Scientist: The target is a DUF2849 domain-containing protein from Paracoccaceae, possibly just one domain of it, with this sequence: MSRKFIPGVISANDLREGHVVYMNDAGRWVLRLSDAAYLDDPVIAEMWLSIANAQTDRVVGAYLAPATLGPNGPEPAHFREAFRASGPSIEIPGS
The starting binder is a nanobody (VHH) with this sequence: DVQLVESGGGLVQPGGSLRLSCAASESSFSLYMMAWYRQGPGEQRELVAVITYDGIARYADSVKGRFTISRDNAKNMVYLLMSNLRPEDTAVYYCNRNRRPPWGQGTQVTVSS

Predicted structure:
């Protein structure tokens, strides 16, 4: 089964705090999707994911999250990633 | 803007060692994951090794156990220590940040069989 590579960012959850984090161009974990490194090469993305997976004392659940590159950095590719980028809870209208 | 100057290449026999250096012209070096790439004659440029700002390194399978990437952020330097060299390691070696232009001139490594 062939799969098309989908560009994105490395995302994970902080081991201690549980919040969403992203890997930036230095290999440092940051809070904002727009500060993440945009990965559009599958070989580079695999290597960066391997780096993320080695940091079991810092993060859990590292994966390549689909993203598009906007004028101010990476943006969510679809609603699930937008929901995740806005934090652990989203205000429910009328609640 | 950053300029990258690779050095330390040369002609070596199989089994030999070389240490490549990469000097950056600007102090923002620590803001980037750095990598070594190589390109043999008629080949595409391939990723060889990568290192994070704080020293976490990963390697292509073809060089694991033989090559070591390191960095000195105070000196804006990245190094590639190459051991047990093989003829297939013959290439021009480049350092770079996530395949971003501009590329330096590279440094030639030739391993004669």
């Amino acid at each position: 089964m062939s799969r098309k590579f989908i560009p994105g960012v490395i995302s994970a959850n902080d081991l201690r705090e549980g919040h969403v984090v992203y890997m930036n161009d230095a290999g440092r974990w940051v809070l904002r999707l727009s500060d993440a490194a945009y990965l559009d090469d599958p070989v580079i993305a695999e290597m960066w994911l391997s780096i993320a997976n080695a940091q079991t004392d810092r993060v859990v659940g590292a994966y390549l999250a689909p993203a598009t590159l906007g004028p101010n950095g990476p943006e969510p590719a679809h609603f699930r990633e937008a929901f995740r980028a806005s934090g652990p809870s989203i205000e429910i209208p009328g609640s | 803007d950053v300029q990258l100057v690779e050095s330390g290449g040369g002609l070596v026999q199989p089994g030999g060692s070389l240490r490549l250096s990469c000097a950056a012209s600007e102090s923002s070096f620590s803001l980037y994951m750095m990598a070594w790439y190589r390109q043999g004659p008629g080949e595409q440029r391939e990723l060889v090794a990568v290192i994070t700002y704080d020293g976490i390194a990963r390697y292509a399978d073809s060089v694991k156990g033989r090559f070591t990437i390191s960095r000195d952020n105070a000196k804006n330097m990245v190094y590639l220590l190459m051991s047990n060299l093989r003829p297939e390691d013959t290439a021009v070696y480049y350092c770079n940040r996530n395949r971003r232009p501009p590329w330096g001139q590279g440094t030639q490594v030739t391993v004669s069989s």
Every structure and every effect on binding discussed here is computed, not measured.

Scientist: The first design carries one edit, R58S, in CDR2 of the nanobody, counting residues sequentially along the chain. R58 lies against M47, S50 and I51 on a helical part of the target and hydrogen-bonds to S50. What happens when this long, charged side chain becomes a small, polar one?

Colleague: Predicted binding is stronger, so R58S becomes the running best. S58 still touches the target's M47 and I51 and keeps a hydrogen bond to S50. Probably the arginine's bulk and charge are not needed beside these mostly uncharged neighbors, and a small hydroxyl is enough.

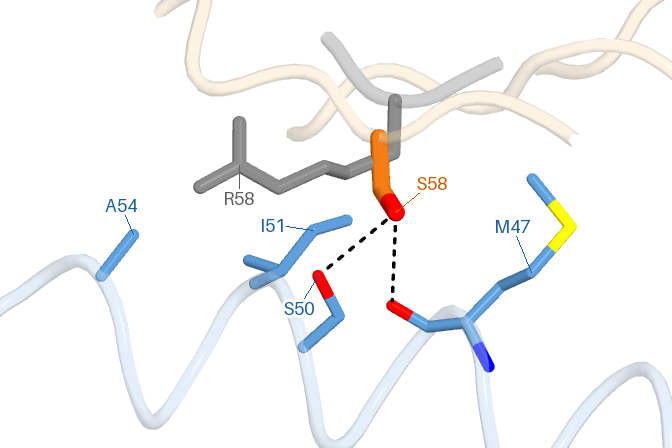
Close-up of R58S, with the old side chain in gray, the new one in orange and the target's M47, S50, I51 and A54 in blue. These views use one predicted model apiece and draw its polar contacts as dashes; the description keeps to bonds found in a majority of the models.

Scientist: Next is R99K, in CDR3. In the running best, the binder's R99 rests on the target's I44; in the starting model it also formed a salt bridge with D41. The edit swaps one positive side chain for another. Does it matter?

Colleague: It does: the design comes out ahead in the prediction, and R99K joins R58S in the running best. K99 is modelled in a salt bridge with the target's D41 while still lying against I44, and the binder's L47 now touches V43. A positive charge suits a site beside an aspartate, though that alone doesn't say why lysine should beat arginine.

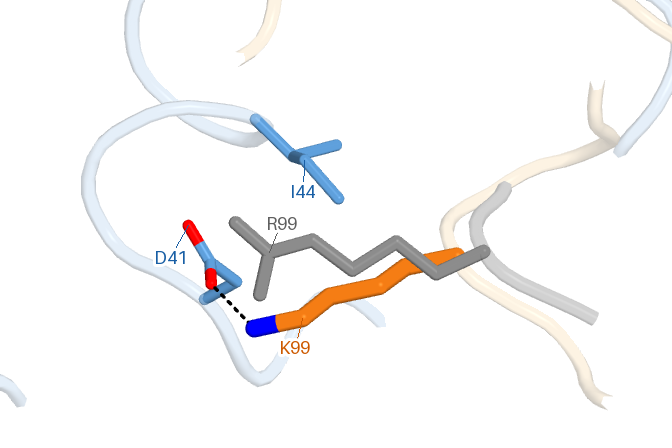
Close-up of R99K, showing the old and new side chains with the target's D41 and I44.

Scientist: Now Y53D, in CDR2. Y53 covers the target's A26, G27 and R28, and its backbone hydrogen-bonds with the backbone of A26. An aspartate would bring a negative charge close to R28. How does that design fare?

Colleague: It ranks far lower, and the running best stays as it was. D53 does form a salt bridge with the target's R28, and the backbone hydrogen bond to A26 survives, but the contact with G27 is gone. The likely reason is the loss of the broad aromatic ring, which the new charge pair doesn't seem to repay.

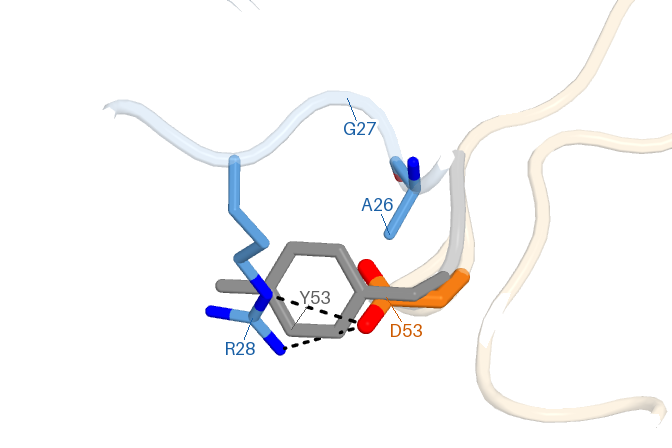
Close-up of Y53D, showing the old and new side chains with the target's A26, G27 and R28.

Scientist: The next design makes two edits together, M33I in CDR1 and T52Y in CDR2. M33 sits against the target's A26, W48 and I51, with a backbone-to-backbone hydrogen bond to D25. T52 is a smaller residue touching G27 and I51. What does the pair do?

Colleague: It is predicted to destabilize the complex strongly, so neither edit is kept. The model doesn't place I33 or Y52 reliably, so there are no new contacts to interpret. One possibility is that a bulky tyrosine doesn't fit where a small threonine did, but the edits came together and the blame can't be divided.

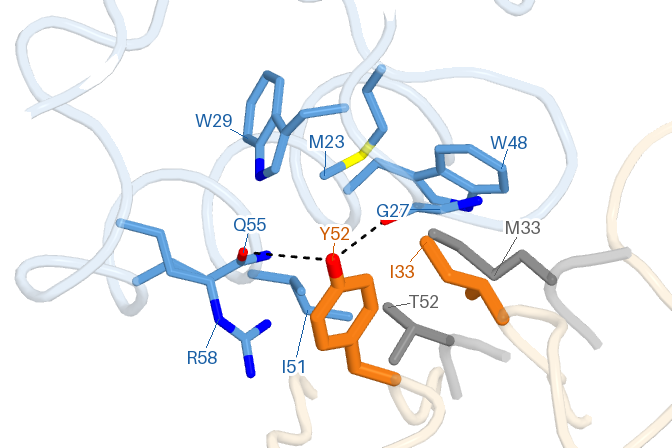
Close-up of M33I and T52Y, showing the old and new side chains with the target's M23, G27, W29, W48, I51, Q55 and R58.

Scientist: Another double: V50K and I56L, both in CDR2. V50 rests on the target's M47 and I51, while I56 touches I51 and Q55. One edit brings a charge; the other only reshapes a hydrophobic side chain. Where does the design land?

Colleague: Far behind in the prediction, and the running best is unchanged. Again neither new side chain has a trustworthy position. A lysine's charge looks poorly suited to the greasy surface of M47 and I51, so V50K is the natural suspect, but this design can't separate it from I56L.

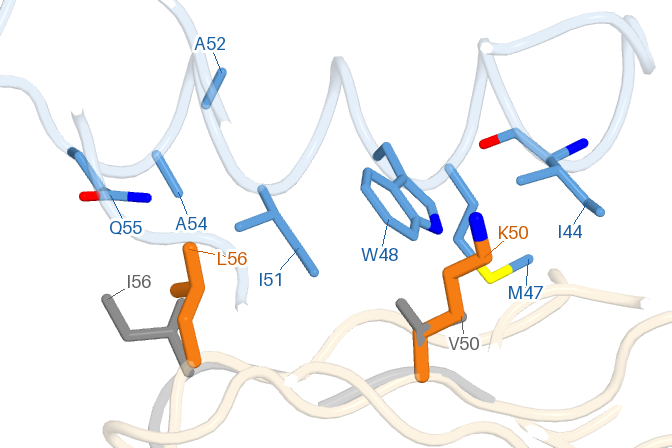
Close-up of V50K and I56L, with the variant laid onto the earlier design's pose, beside the target's I44, M47, W48, I51, A52, A54 and Q55.

Scientist: Back to position 53, with Y53E. The tyrosine still covers the target's A26, G27 and R28 and holds A26 through its backbone. Glutamate is negative like aspartate, but longer. Does the extra reach change the picture?

Colleague: No. Predicted binding is much weaker, and the edit is dropped. E53 pairs with the target's R28 and keeps the backbone hydrogen bond to A26, yet it too loses G27. Y32 of the binder picks up a contact with D25. As with Y53D, a salt bridge to R28 seems a poor trade for the aromatic ring.

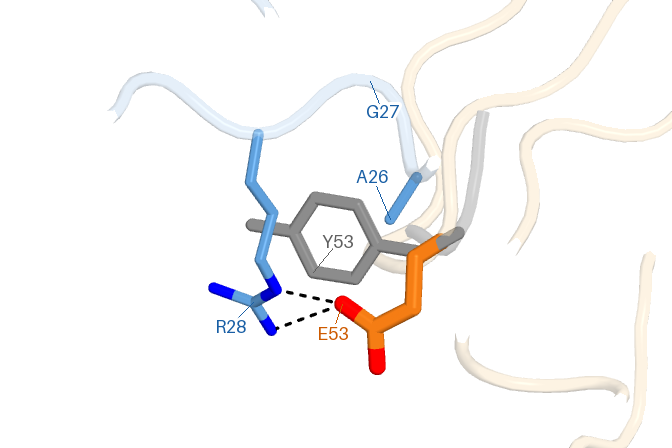
Close-up of Y53E, showing the old and new side chains with the target's A26, G27 and R28.

Scientist: Next door is D54E, also in CDR2. The binder's D54 makes a salt bridge with the target's R58. The edit keeps the negative charge and lengthens the side chain. Is the charge all that counts?

Colleague: Apparently not, because this design ranks far lower and the running best stands. E54 makes only marginal contact with the target's R28 and R58, and the salt bridge is no longer seen. Nearby, Y53 loses its backbone hydrogen bond and its contact with A26. The longer side chain probably fits this spot badly, even with the right charge.

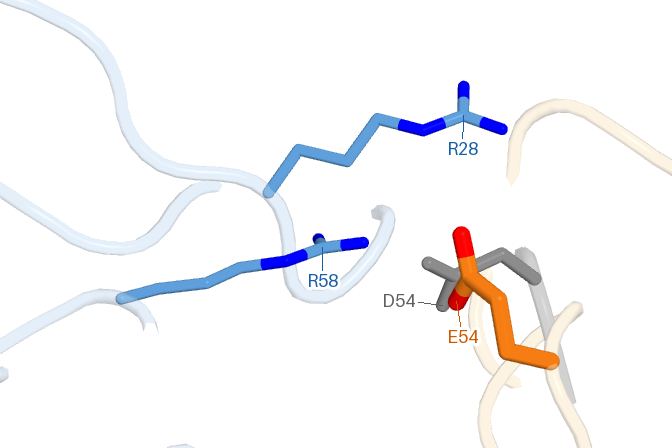
Close-up of D54E, showing the old and new side chains with the target's R28 and R58.

Scientist: Now CDR3 again, with N98R. N98 lies against the target's W48. Arginine is larger and positively charged, with D25 of the target not far off. What does the prediction say?

Colleague: The edit is predicted to diminish binding, so N98 stays. That is surprising, because R98 gains a good deal: a salt bridge with D25, a side-chain hydrogen bond to the backbone of Y38, and contact with L39, I44 and W48. The contacts don't explain the drop. It is a useful warning that a longer list of contacts need not mean a better prediction.

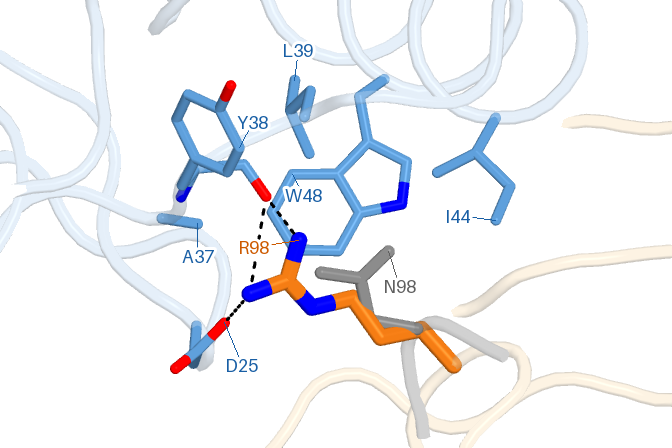
Close-up of N98R, showing the old and new side chains with the target's D25, A37, Y38, L39, I44 and W48.

Scientist: K99Y is next, at the CDR3 position where lysine replaced arginine. K99 pairs with the target's D41 and rests on I44. Tyrosine gives up the charge for an aromatic ring. Which counts for more here?

Colleague: The charge, it seems: the design comes out behind in the prediction, and K99 remains in the running best. Y99 still lies against I44 but has no salt bridge with D41. Elsewhere, the binder's I56 loses its contact with I51. Losing the positive partner for D41 is the likely cause.

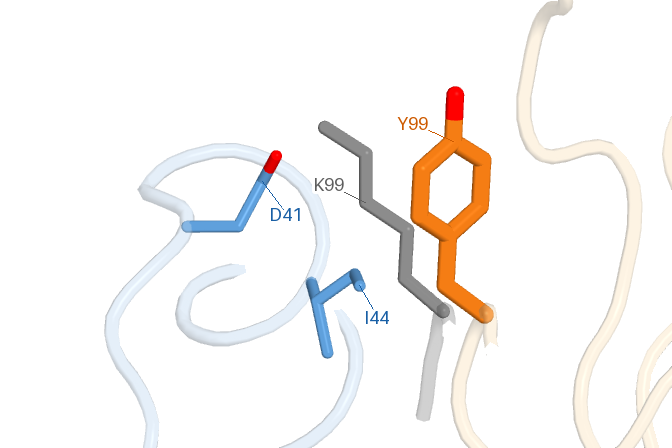
Close-up of K99Y, showing the old and new side chains with the target's D41 and I44.

Scientist: Then N98P. The asparagine, still resting on the target's W48, gives way to proline, which has no polar side-chain group. What follows?

Colleague: A large predicted loss of binding, so the edit isn't carried forward. P98 only grazes W48, and the binder's L47 gives up V43, although K99 now forms a salt bridge with the target's D40. Proline's lack of a polar group may hurt, but N98R is polar and also ranks lower, so polarity can't be all that this position needs.

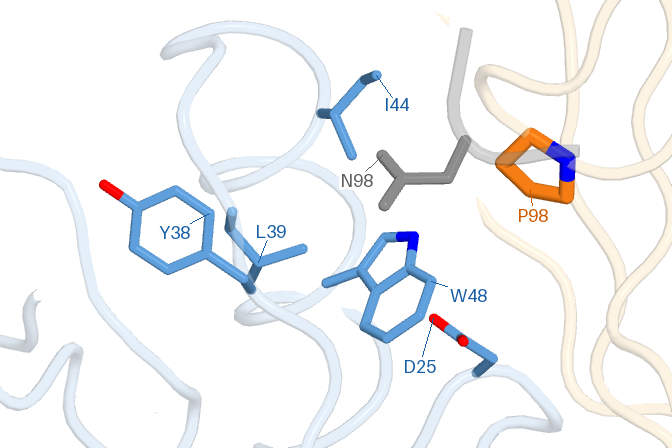
Close-up of N98P, showing the old and new side chains with the target's D25, Y38, L39, I44 and W48.

Scientist: Proline appears again in S58P, in CDR2. S58 touches the target's M47 and I51 and hydrogen-bonds to S50. How well does the site take it?

Colleague: Badly: the complex is predicted to be strongly destabilized, and S58 is retained. P58 has no dependable position in the model. The simplest reading is that proline lacks the hydroxyl that let serine hydrogen-bond here.

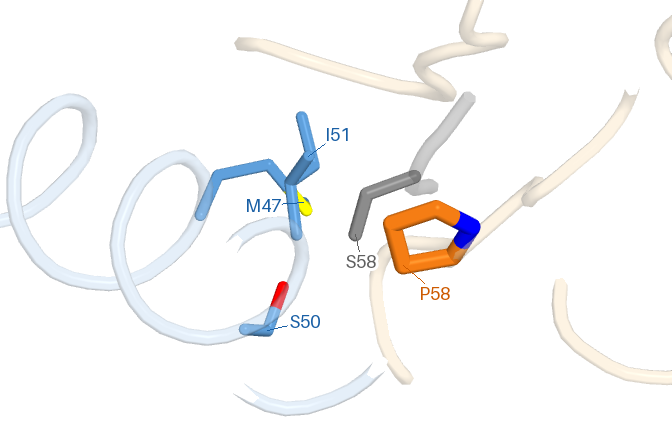
Close-up of S58P, showing the old and new side chains with the target's M47, S50 and I51.

Scientist: Y32F moves to CDR1. Y32 sits at the edge of the interface, in slight contact with the target's D25 and A26. The edit removes only the tyrosine's hydroxyl. Is that noticed?

Colleague: Hardly. The design ranks level with the running best, which therefore stays as it was. F32 keeps the same light contact with D25 and A26, so the hydroxyl probably contributes little.

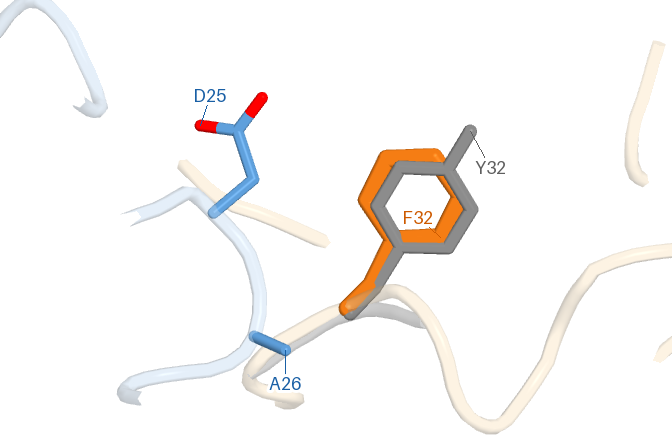
Close-up of Y32F, showing the old and new side chains with the target's D25 and A26.

Scientist: And Y32V, at the same position? This time the whole aromatic ring goes, leaving a small aliphatic side chain near the target's D25 and A26.

Colleague: This one ranks lower, and Y32 is kept. V32 has the same faint contacts with D25 and A26, so the contact list shows no difference. Set beside Y32F, the result suggests that the ring matters more than the hydroxyl.

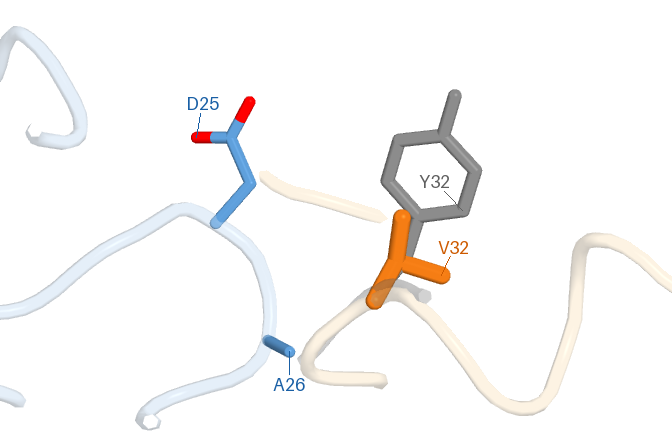
Close-up of Y32V, showing the old and new side chains with the target's D25 and A26.

Scientist: L31Y is the neighboring CDR1 position. L31 also makes only light contact with the target's D25 and A26. Does a larger, aromatic side chain find more to hold?

Colleague: No, and predicted binding is essentially unchanged, so the running best stands. Y31 touches D25 and A26 as lightly as leucine did. With so little contact either way, this position probably has little influence.

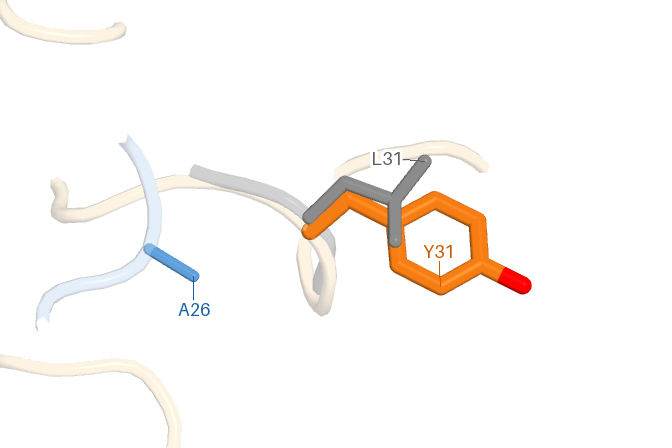
Close-up of L31Y, showing the old and new side chains with the target's A26.

Scientist: Position 53 once more, with Y53I. The tyrosine's contacts are as before: the target's A26, G27 and R28, plus the backbone hydrogen bond to A26. Isoleucine is hydrophobic but not aromatic. Is that sufficient?

Colleague: Not quite. The edit is predicted to weaken binding, though less severely than Y53D or Y53E, and it is not adopted. I53 keeps A26, R28 and the backbone hydrogen bond, but not G27. The binder's D54 also loses its salt bridge with the target's R58. A hydrophobic side chain seems to replace part of what the ring provides, not all of it.

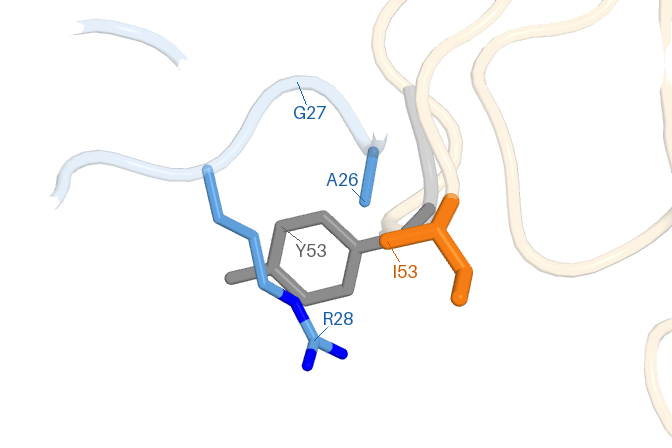
Close-up of Y53I, showing the old and new side chains with the target's A26, G27 and R28.

Scientist: What about Y53N, which puts a small, polar, uncharged side chain in place of that same tyrosine?

Colleague: It falls far behind in the prediction, and Y53 stays. N53 hydrogen-bonds to the target's R28 and keeps both its contact and its backbone hydrogen bond with A26, but G27 is lost again. A small polar group is probably no substitute for the ring's size.

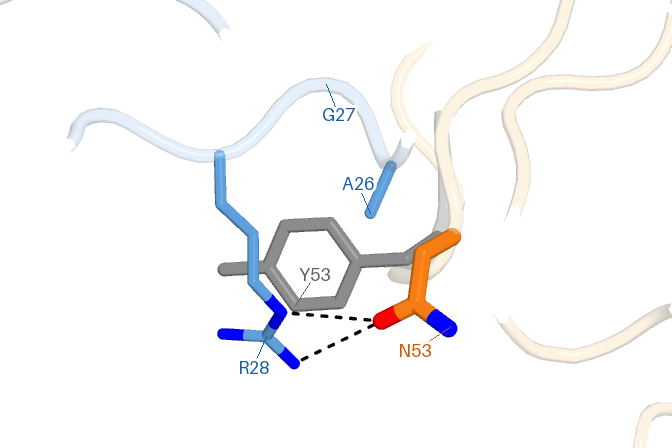
Close-up of Y53N, showing the old and new side chains with the target's A26, G27 and R28.

Scientist: Now a CDR2 pair, T52S with I56L. T52 touches the target's G27 and I51, and I56 touches I51 and Q55. Both edits are conservative, and I56L was seen earlier beside V50K. What comes of them here?

Colleague: Together they are predicted to boost binding, and both enter the running best. L56 keeps I51 and Q55, while S52 has only weak contact with A26, G27 and I51. S58 even loses its hydrogen bond to the target's S50. The contacts don't account for the gain, and it can't be assigned to either edit alone.

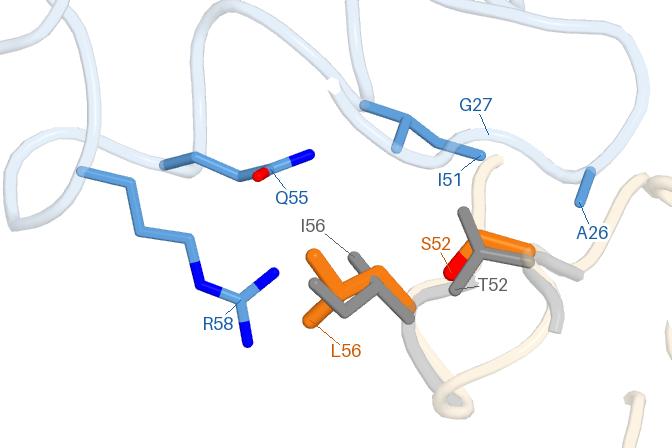
Close-up of T52S and I56L, showing the old and new side chains with the target's A26, G27, I51, Q55 and R58.

Scientist: So which design is the best overall?

Colleague: This last one, which combines R58S, R99K, T52S and I56L and ranks far higher than the start. Whether it really binds is unknown. Its sequence is: DVQLVESGGGLVQPGGSLRLSCAASESSFSLYMMAWYRQGPGEQRELVAVISYDGLASYADSVKGRFTISRDNAKNMVYLLMSNLRPEDTAVYYCNRNKRPPWGQGTQVTVSS

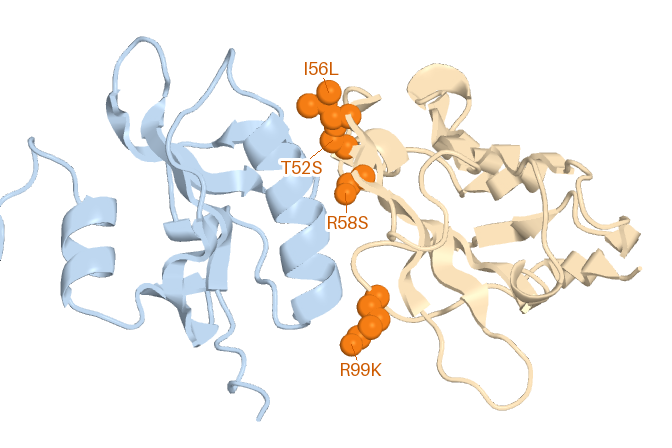
The whole final complex, with the target in pale blue, the binder in pale orange and the side chains that differ from the start as orange spheres.

Scientist: What, then, does this target want from a binder?

Colleague: The predictions favor a mostly hydrophobic center with a few well-placed polar and charged contacts around it. In the final model, the binder's M33, L47, V50 and L56 cover a greasy patch that includes the target's V43, I44, M47, W48 and I51. The double edits at 33 with 52 and at 50 with 56 advise caution there, without showing which residue is to blame.

Position 53 gives the clearest lesson. It favors tyrosine: aspartate, glutamate and asparagine all rank far lower despite reaching R28, and isoleucine loses less. Position 54 favors aspartate opposite the target's R58, and the longer glutamate is best avoided. Position 99 favors a positive charge facing D41, with lysine ahead of arginine and tyrosine behind.

At 58, a small polar serine is favored over arginine, and proline should be avoided. At 98, keep asparagine, since both arginine and proline rank lower. At the edge, 32 favors an aromatic ring, with or without its hydroxyl, while 31 tolerates either leucine or tyrosine. Serine at 52 and leucine at 56 are favored as a pair, with their separate shares unknown. Above all, don't judge an edit by its new contacts alone: several here gain a salt bridge and still rank lower.